Nanobody design against a DNA polymerase III delta N-terminal domain-containing protein

This site mixed charged and oily side chains along one helix and the neighboring strands. A binder had to cover the nonpolar ones while offering partners to the arginines and acids beside them, since burying an unpaired charge is costly. The target was a DNA polymerase III delta N-terminal domain-containing protein from the unclassified Microgenomates group, possibly a single domain of it. All structures and binding outcomes here were predicted by computation, and none was measured in an experiment.

Target sequence: MTNFLFHGEDQVGSRQFLIEQLDLARKSSQEIRSLDGSKLTARDLESTLATTNLFASETIVIENLFSRLKSKDKESCLKLIYAYSGPKQLCLWEPKEIAKTPLAKLNSSWKITLAKLPTQLFTFLDSLYPGNLSRALTLFHQLLSSFLCSRAS

Starting nanobody: QVQLQESGGGSVQAGGSLRLSCVASGSISSFISMDWYRQAPGKQRELVAGILSNGGTSYGDFVKGRFTISRDNAKNTVYLQMDSLKPEDTAVYYCAALRDDGESGFEQYWGHGTQVTVSS

Structure prediction before any mutation:
Amino acid sequence: MTNFLFHGEDQVGSRQFLIEQLDLARKSSQEIRSLDGSKLTARDLESTLATTNLFASETIVIENLFSRLKSKDKESCLKLIYAYSGPKQLCLWEPKEIAKTPLAKLNSSWKITLAKLPTQLFTFLDSLYPGNLSRALTLFHQLLSSFLCSRAS
Amino acid sequence: QVQLQESGGGSVQAGGSLRLSCVASGSISSFISMDWYRQAPGKQRELVAGILSNGGTSYGDFVKGRFTISRDNAKNTVYLQMDSLKPEDTAVYYCAALRDDGESGFEQYWGHGTQVTVSS
């Protein structure tokens, strides 16, 4: 069973990677459950990971866990994530690039994907939509996806 | 809160057709996907068909070209056209939607289900 972490400064790109993985989970008839990692306690995380759903397999999305402010709750949650070997698929999403040191503690069941654009392209897109970079990134990725799809083998 | 309401279920003889509808209480263009699942007694729930916000579709292997998913954004409705129905298609059919609610994360919404019964 493979667990996933998507991160990087291109939030539209990392979100798209996550959505593609969730599409695969839905095709496998899995239920999707989301947790706000910025407010998550170790007790709630442990309970969520331990609870059995007799009717469906689950994919658990955890957002903002690595990128949250340092705290005892963050450290405790990360210990649970590093030790996790349960049957539920975990998908972590982070709104920024996470340093290699904390990521290196993840075991071999994790696939880590970085979403990053060159700085000059990022600055150019921001200049087209001042104050609305999210929209510019969305349109750019939509255009790129259409172009790559039309070139597909 | 999003509410999904299925309709169009019923009884039909083998070889017949049914058209299921799922009406959403919000704009369906805001959903990442809308899907049809089914669950027969004693079996696990399985994906029948799904449609992405960009129009991409997917189907369970058992469908084999017999069903077609479509949407009408103006009516906030997703349809499942079911042709060449077989007794093994007998199940409760559920509409589901996946939405990225931003700070609230991903939410998966479910309808109450509609019964489809196919008699031989």

Numbering ran sequentially along each chain, with no antibody scheme. In the starting model, the binder's CDR1 loop lay against the target helix, with Ile32 on target Ile19 and both Ser33 and Asp35 bonded to target Arg26. In CDR3, Asp100 paired with target Arg15, and Phe106 covered a largely nonpolar patch. From the framework, Tyr37 and Leu47 met target Ser29, and Arg45 paired with target Glu31. Every edit was made in the binder, and each candidate was compared with the reference, the best design up to that point.

The first candidate changed glycine 56 to isoleucine and glutamine 108 to glutamate, and it underperformed in silico. Gly56 in CDR2 had made no lasting contact, whereas Gln108 in CDR3 had hydrogen-bonded to the backbone of target Ile32. The candidate could not be placed with confidence. Glutamate lacks the amide hydrogen-bond donor and would bring negative charge near target Glu31, but the glycine edit may also have contributed.

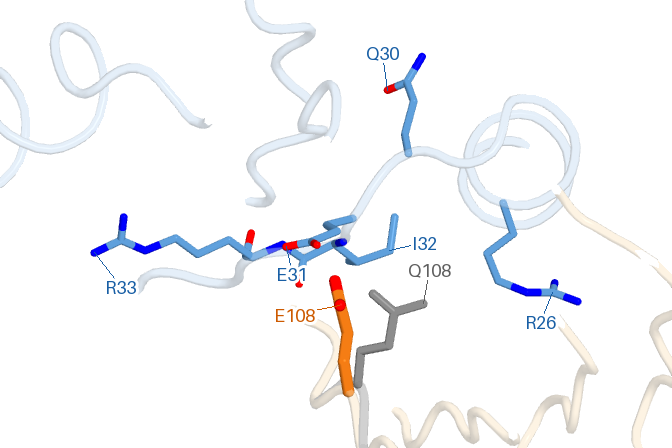
Glutamine 108 to glutamate, overlaid on the earlier pose near target Glu31 and Ile32, with the old side chain gray, the new one orange and target residues blue. These views use one predicted model apiece and draw its polar contacts as dashes; the description keeps to bonds found in a majority of the models.

Changing glycine 105 to lysine together with glutamine 108 to asparagine was predicted to be strongly deleterious. Gly105 had grazed target Arg15, Ser34 and Glu63, and no reliable pose emerged after the edits. Lysine may have crowded that spot, or the shorter asparagine may have failed to reach the target backbone.

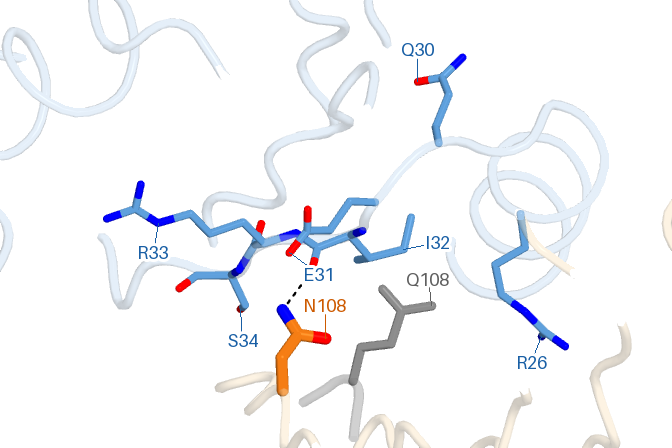
Glutamine 108 to asparagine, with target Glu31, Ile32 and Arg33.

Aspartate 35 to histidine, made alone, underperformed by a wide margin in silico. The aspartate had formed a salt bridge with target Arg26, and without it the binder's placement became uncertain. Histidine is bulkier and mostly uncharged, so the result suggested that this arginine needed a compact acidic partner.

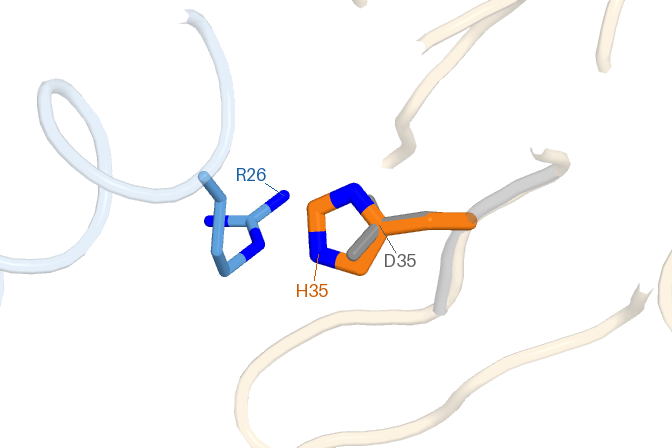
Aspartate 35 to histidine, overlaid on the earlier pose beside target Arg26.

Glycine 102 to aspartate with glutamate 107 to glutamine was predicted to be beneficial, and this candidate became the reference. Both positions were on the fringe of CDR3. Gly102 had brushed target Arg15 and Glu63, while Asp102 held no steady contact; Gln107 gained a light touch on target Ser34 that the glutamate had lacked. These contacts did not explain the gain, and neither edit could be credited separately.

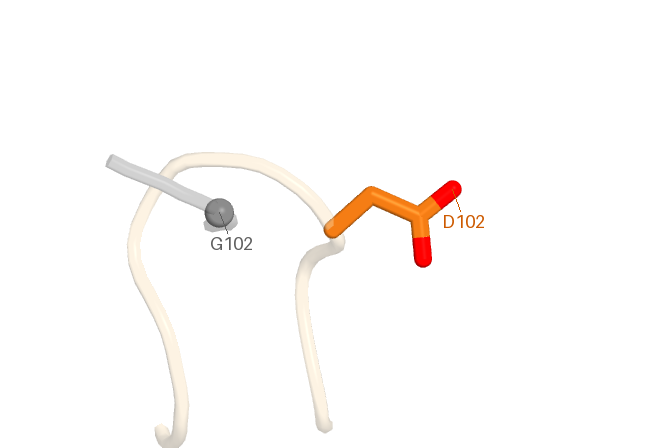
Glycine 102 to aspartate, with no target residue near enough to be drawn.

With serine 58 changed to lysine, the next candidate fell far below the reference in silico. This CDR2 serine had rested lightly against target Lys27, and the lysine version had no dependable pose. A long, positively charged side chain facing another lysine was plausibly repelled.

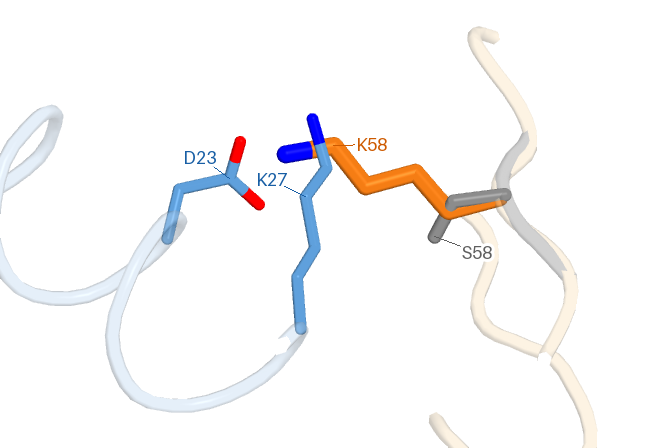
Serine 58 to lysine, overlaid on the earlier pose near target Asp23 and Lys27.

At the same position, serine 58 to asparagine was predicted to be neutral. The asparagine packed more fully against target Lys27, but the extra contact brought no clear benefit, and serine was retained. The position apparently accepted a modest uncharged side chain, consistent with charge or length having been the trouble with lysine.

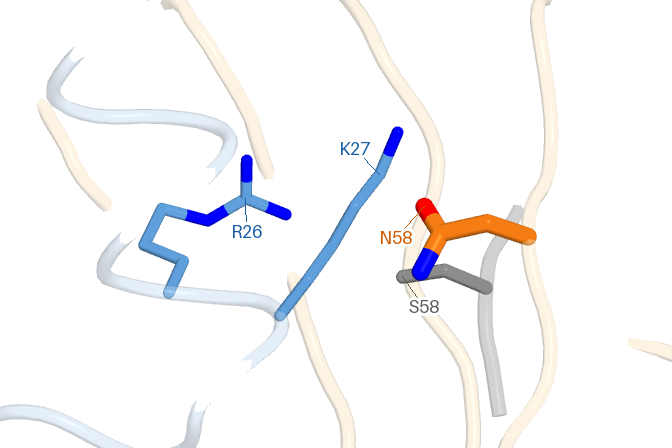
Serine 58 to asparagine, with target Arg26 and Lys27.

Aspartate 100 to leucine combined with phenylalanine 106 to tryptophan markedly underperformed in silico. Asp100 had supplied the salt bridge to target Arg15. Phe106 had packed against target Arg15, Leu18, Ile19 and Leu22, with its backbone hydrogen-bonded to target Ser34 and Glu63. The pair removed a charge partner and enlarged a closely surrounded ring, and either could have accounted for the unresolved pose.

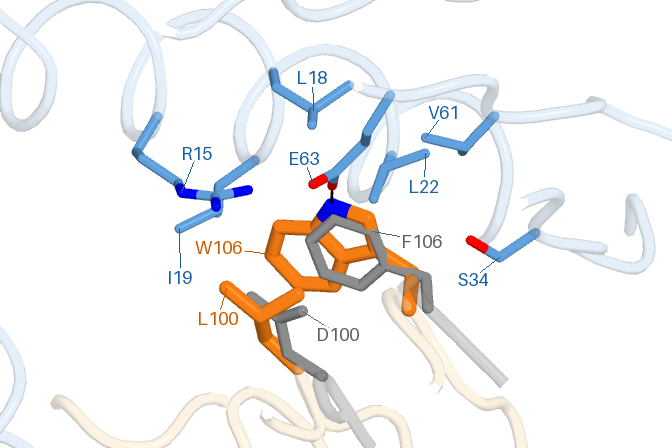
Phenylalanine 106 to tryptophan and aspartate 100 to leucine, with target Arg15, Leu18, Ile19 and Leu22.

Isoleucine 32 to threonine, again paired with phenylalanine 106 to tryptophan, was predicted to be highly deleterious. The binder's Ile32 had lain on target Ile19, a nonpolar contact that the smaller, more polar threonine would be expected to weaken. The model found no convincing arrangement. Tryptophan had now appeared in two poor candidates, hinting that it was too large, although it was never tested alone.

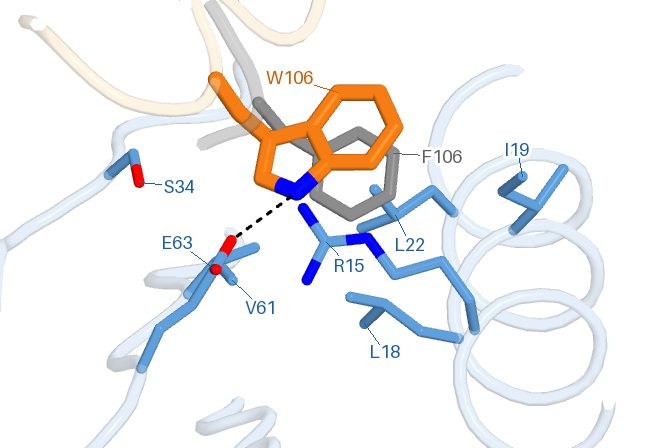
Phenylalanine 106 to tryptophan, among target Leu18, Leu22, Val61 and Glu63.

The single edit of leucine 52 to phenylalanine underperformed severely in silico. This CDR2 leucine had only skimmed target Asp23 and Arg26, yet the candidate lost its well-defined pose. A rigid ring may have crowded the nearby bonds to Arg26. A light contact did not necessarily mean spare room.

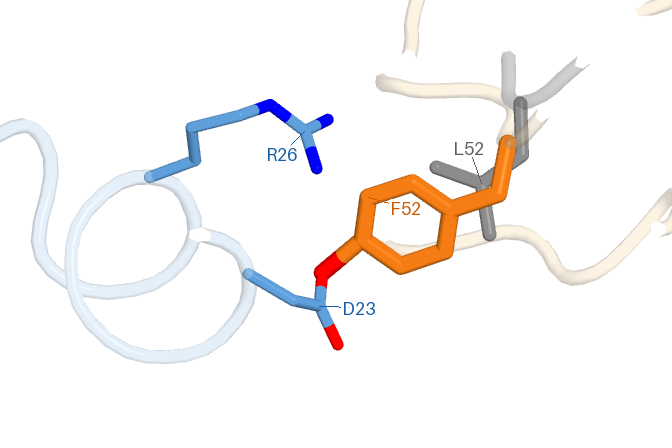
Leucine 52 to phenylalanine, beside target Asp23 and Arg26.

For glutamine 108 to leucine, the predicted effect was strongly deleterious. The glutamine had both packed on target Ile32 and hydrogen-bonded to its backbone, while the leucine candidate could not be positioned reliably. Leucine offers nonpolar surface but no side-chain hydrogen bond. Together with the glutamate and asparagine candidates, this suggested that the position needed an amide with glutamine's reach.

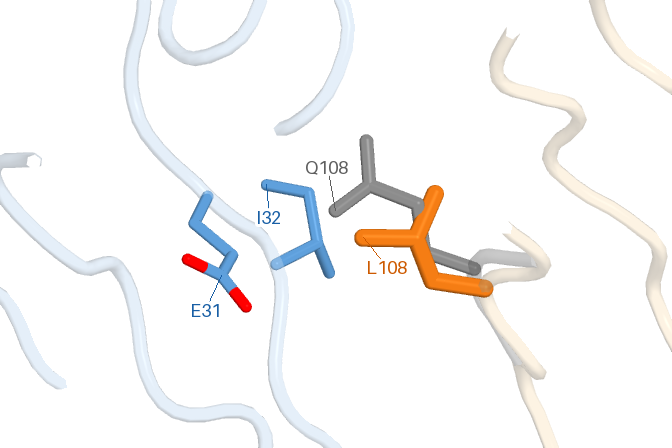
Glutamine 108 to leucine, overlaid on the earlier pose by target Glu31 and Ile32.

A candidate carrying aspartate 35 to tyrosine and aspartate 100 to threonine did far worse than the reference in silico. The edits removed the acidic partners of target Arg26 and Arg15 at once, and no trustworthy pose remained. Hydroxyl groups can hydrogen-bond to arginine but cannot balance its charge, a likely reason for the drop.

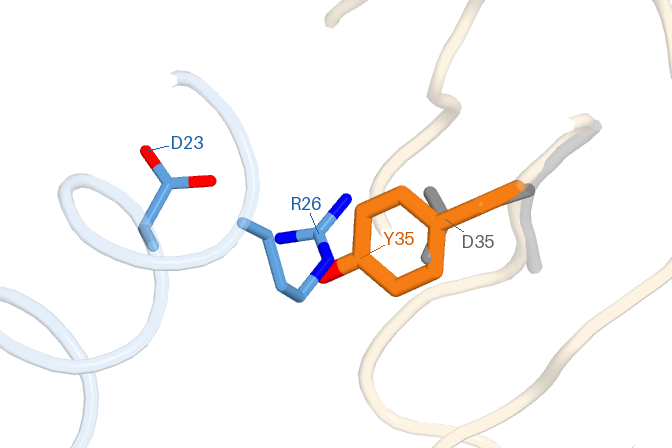
Aspartate 35 to tyrosine, overlaid on the earlier pose near target Asp23 and Arg26.

Leucine 98 to serine with serine 104 to tyrosine was predicted to be very deleterious. In CDR3, Leu98 had packed on target Ile32, and Ser104 had just reached target Ser34. The new contacts could not be read with confidence. Serine at 98 would leave nonpolar surface uncovered, though the bulk of tyrosine at 104 could also have interfered.

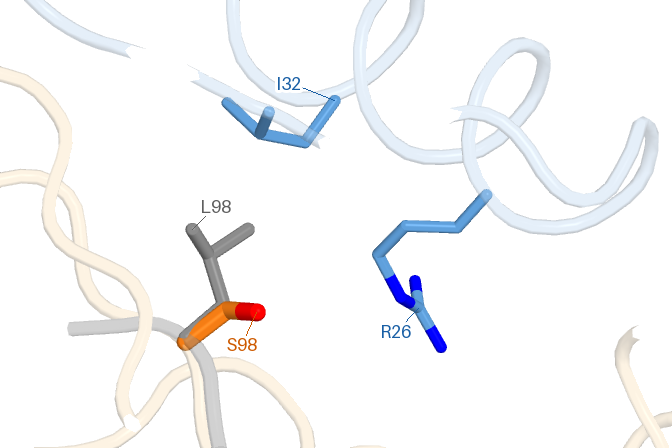
Leucine 98 to serine, overlaid on the earlier pose near target Arg26 and Ile32.

Leucine 52 to valine with serine 104 to glutamine outperformed the reference in silico and replaced it. Val52 kept the same faint contact with target Asp23 and Arg26, while Gln104 lost the serine's touch on target Ser34. A smaller residue at 52 may have eased crowding, which would fit the phenylalanine result. However, no new contact at either position explained the gain, and the edits were not separated.

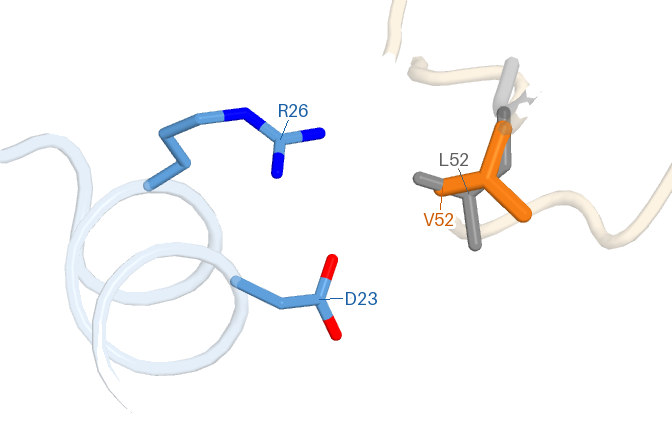
Leucine 52 to valine, beside target Asp23 and Arg26.

Next came valine 52 to aspartate and leucine 98 to lysine, a pair predicted to be sharply deleterious. In the updated reference, Leu98 packed on target Leu22, and Val52 lay near target Asp23 and Arg26. The candidate's pose was uncertain. Each edit put a charge near a like charge on the target, aspartate by Asp23 and lysine by Arg26, and the lysine would also have been a poor partner for Leu22.

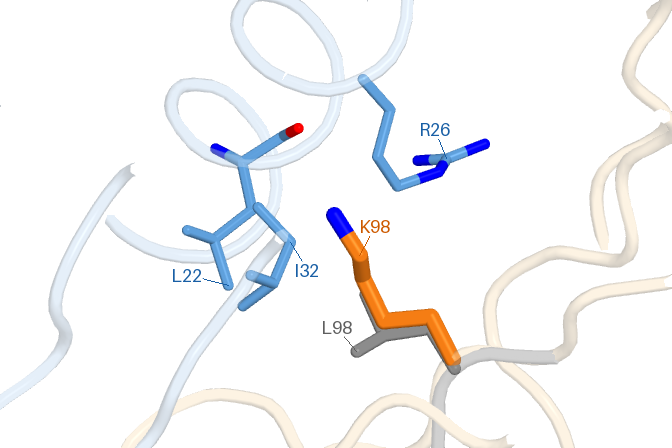
Leucine 98 to lysine, overlaid on the earlier pose near target Leu22, Arg26 and Ile32.

Phenylalanine 106 to methionine outperformed the reference by a large margin in silico and was carried forward. The ring had packed on target Arg15, Leu18, Ile19 and Leu22. Methionine concentrated its packing on Leu18 and Leu22, and its backbone hydrogen-bonded to target Ser34 and Glu63. Phenylalanine had shown those bonds in an earlier reference, but not in the one just before this edit. A slimmer, flexible side chain probably fitted between the leucines while letting the loop settle, a reading that also suited the tryptophan results.

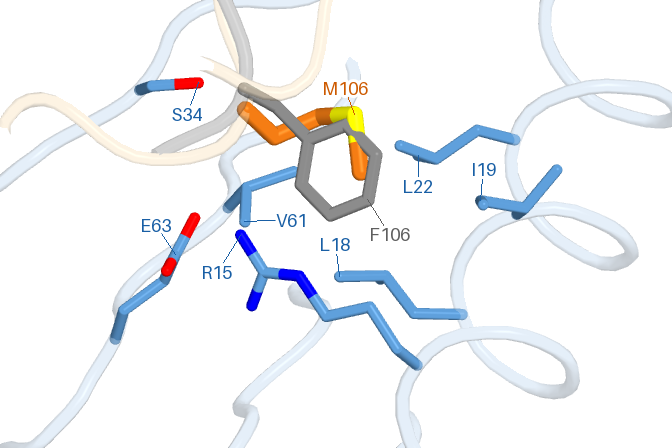
Phenylalanine 106 to methionine, with target Leu18, Leu22, Ser34 and Glu63.

On that background, serine 33 to tyrosine was predicted to be heavily deleterious. The CDR1 serine had hydrogen-bonded to target Arg26, and the tyrosine candidate did not settle into a credible pose. Tyrosine keeps a hydroxyl but holds it much farther out, on a ring that probably did not fit.

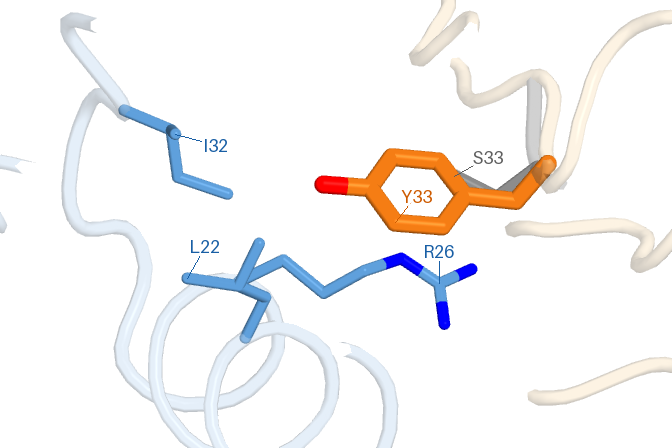
Serine 33 to tyrosine, near target Leu22, Arg26 and Ile32.

Aspartate 100 to tryptophan plus glutamine 107 to leucine underperformed greatly in silico, with no firm placement on the target. Gln107 had made only a glancing contact with target Ser34, so losing the salt bridge from Asp100 to target Arg15 was the likelier cause. Every candidate lacking Asp100 had fared poorly, though each carried a second edit.

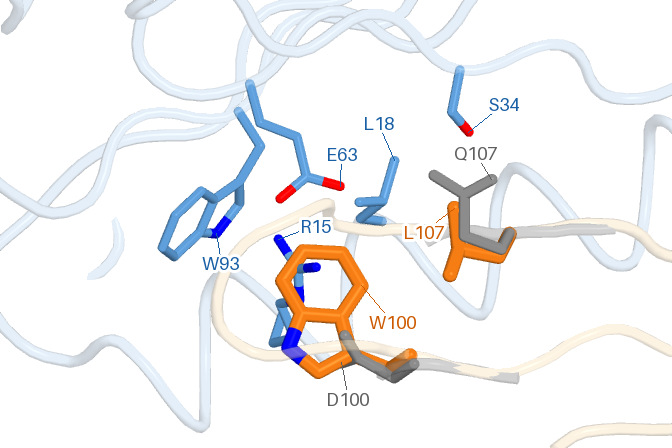
Aspartate 100 to tryptophan and glutamine 107 to leucine, overlaid on the earlier pose near target Arg15, Ser34 and Glu63.

Aspartate 35 to proline with serine 58 to histidine was also predicted to be strongly deleterious, and its pose was unreliable. Proline removed the salt bridge to target Arg26 and may have distorted the backbone. Histidine replaced a light contact with target Lys27, but its own effect could not be distinguished.

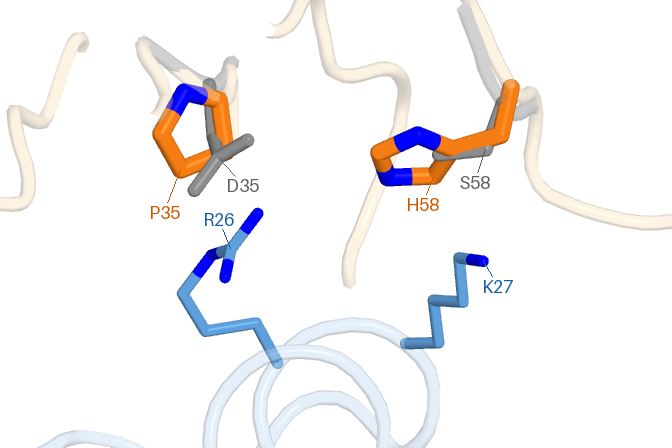
Serine 58 to histidine and aspartate 35 to proline, overlaid on the earlier pose by target Arg26 and Lys27.

The best design overall was the candidate that introduced Met106, which also carried Val52, Asp102, Gln104 and Gln107. It far outperformed the starting nanobody in silico, and its interface was predicted with confidence. In that model the binder's framework also met target Phe55, through packing by Gln39 and Gln44 and a backbone hydrogen bond from Arg45, while binder Trp110 rested on target Glu31.

Final sequence: QVQLQESGGGSVQAGGSLRLSCVASGSISSFISMDWYRQAPGKQRELVAGIVSNGGTSYGDFVKGRFTISRDNAKNTVYLQMDSLKPEDTAVYYCAALRDDDEQGMQQYWGHGTQVTVSS

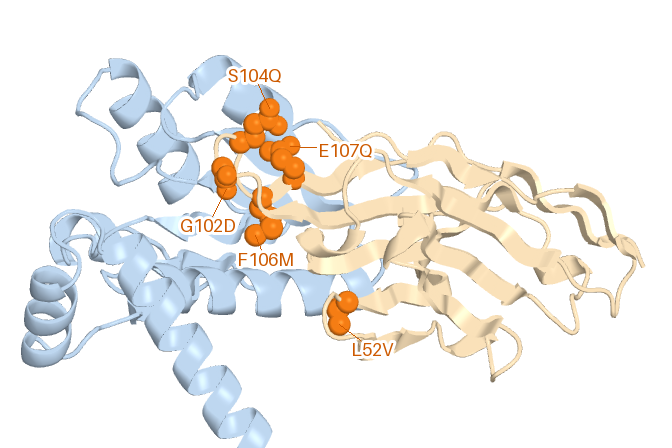
The whole final complex, with the target pale blue, the binder pale orange and side chains that differ from the start as orange spheres.

For this target, the predictions favored an acidic partner for each helix arginine: binder Asp35 for target Arg26, supported by a small Ser33, and, on less direct evidence, binder Asp100 for target Arg15. They favored aliphatic side chains over the nonpolar patch, with binder Ile32 on target Ile19, Leu98 on target Leu22 and, most clearly, a flexible Met106 on target Leu18 and Leu22. Glutamine was preferred at binder position 108, where it reached the backbone of target Ile32. The framework contacts with target Ser29, Glu31 and Phe55 were part of the modelled interface but were never varied. The changes to avoid, by these predictions, were removing either salt bridge, placing aromatic rings at binder positions 33 or 52, putting lysine opposite target Lys27, and probably using tryptophan at 106 or a polar residue at 98.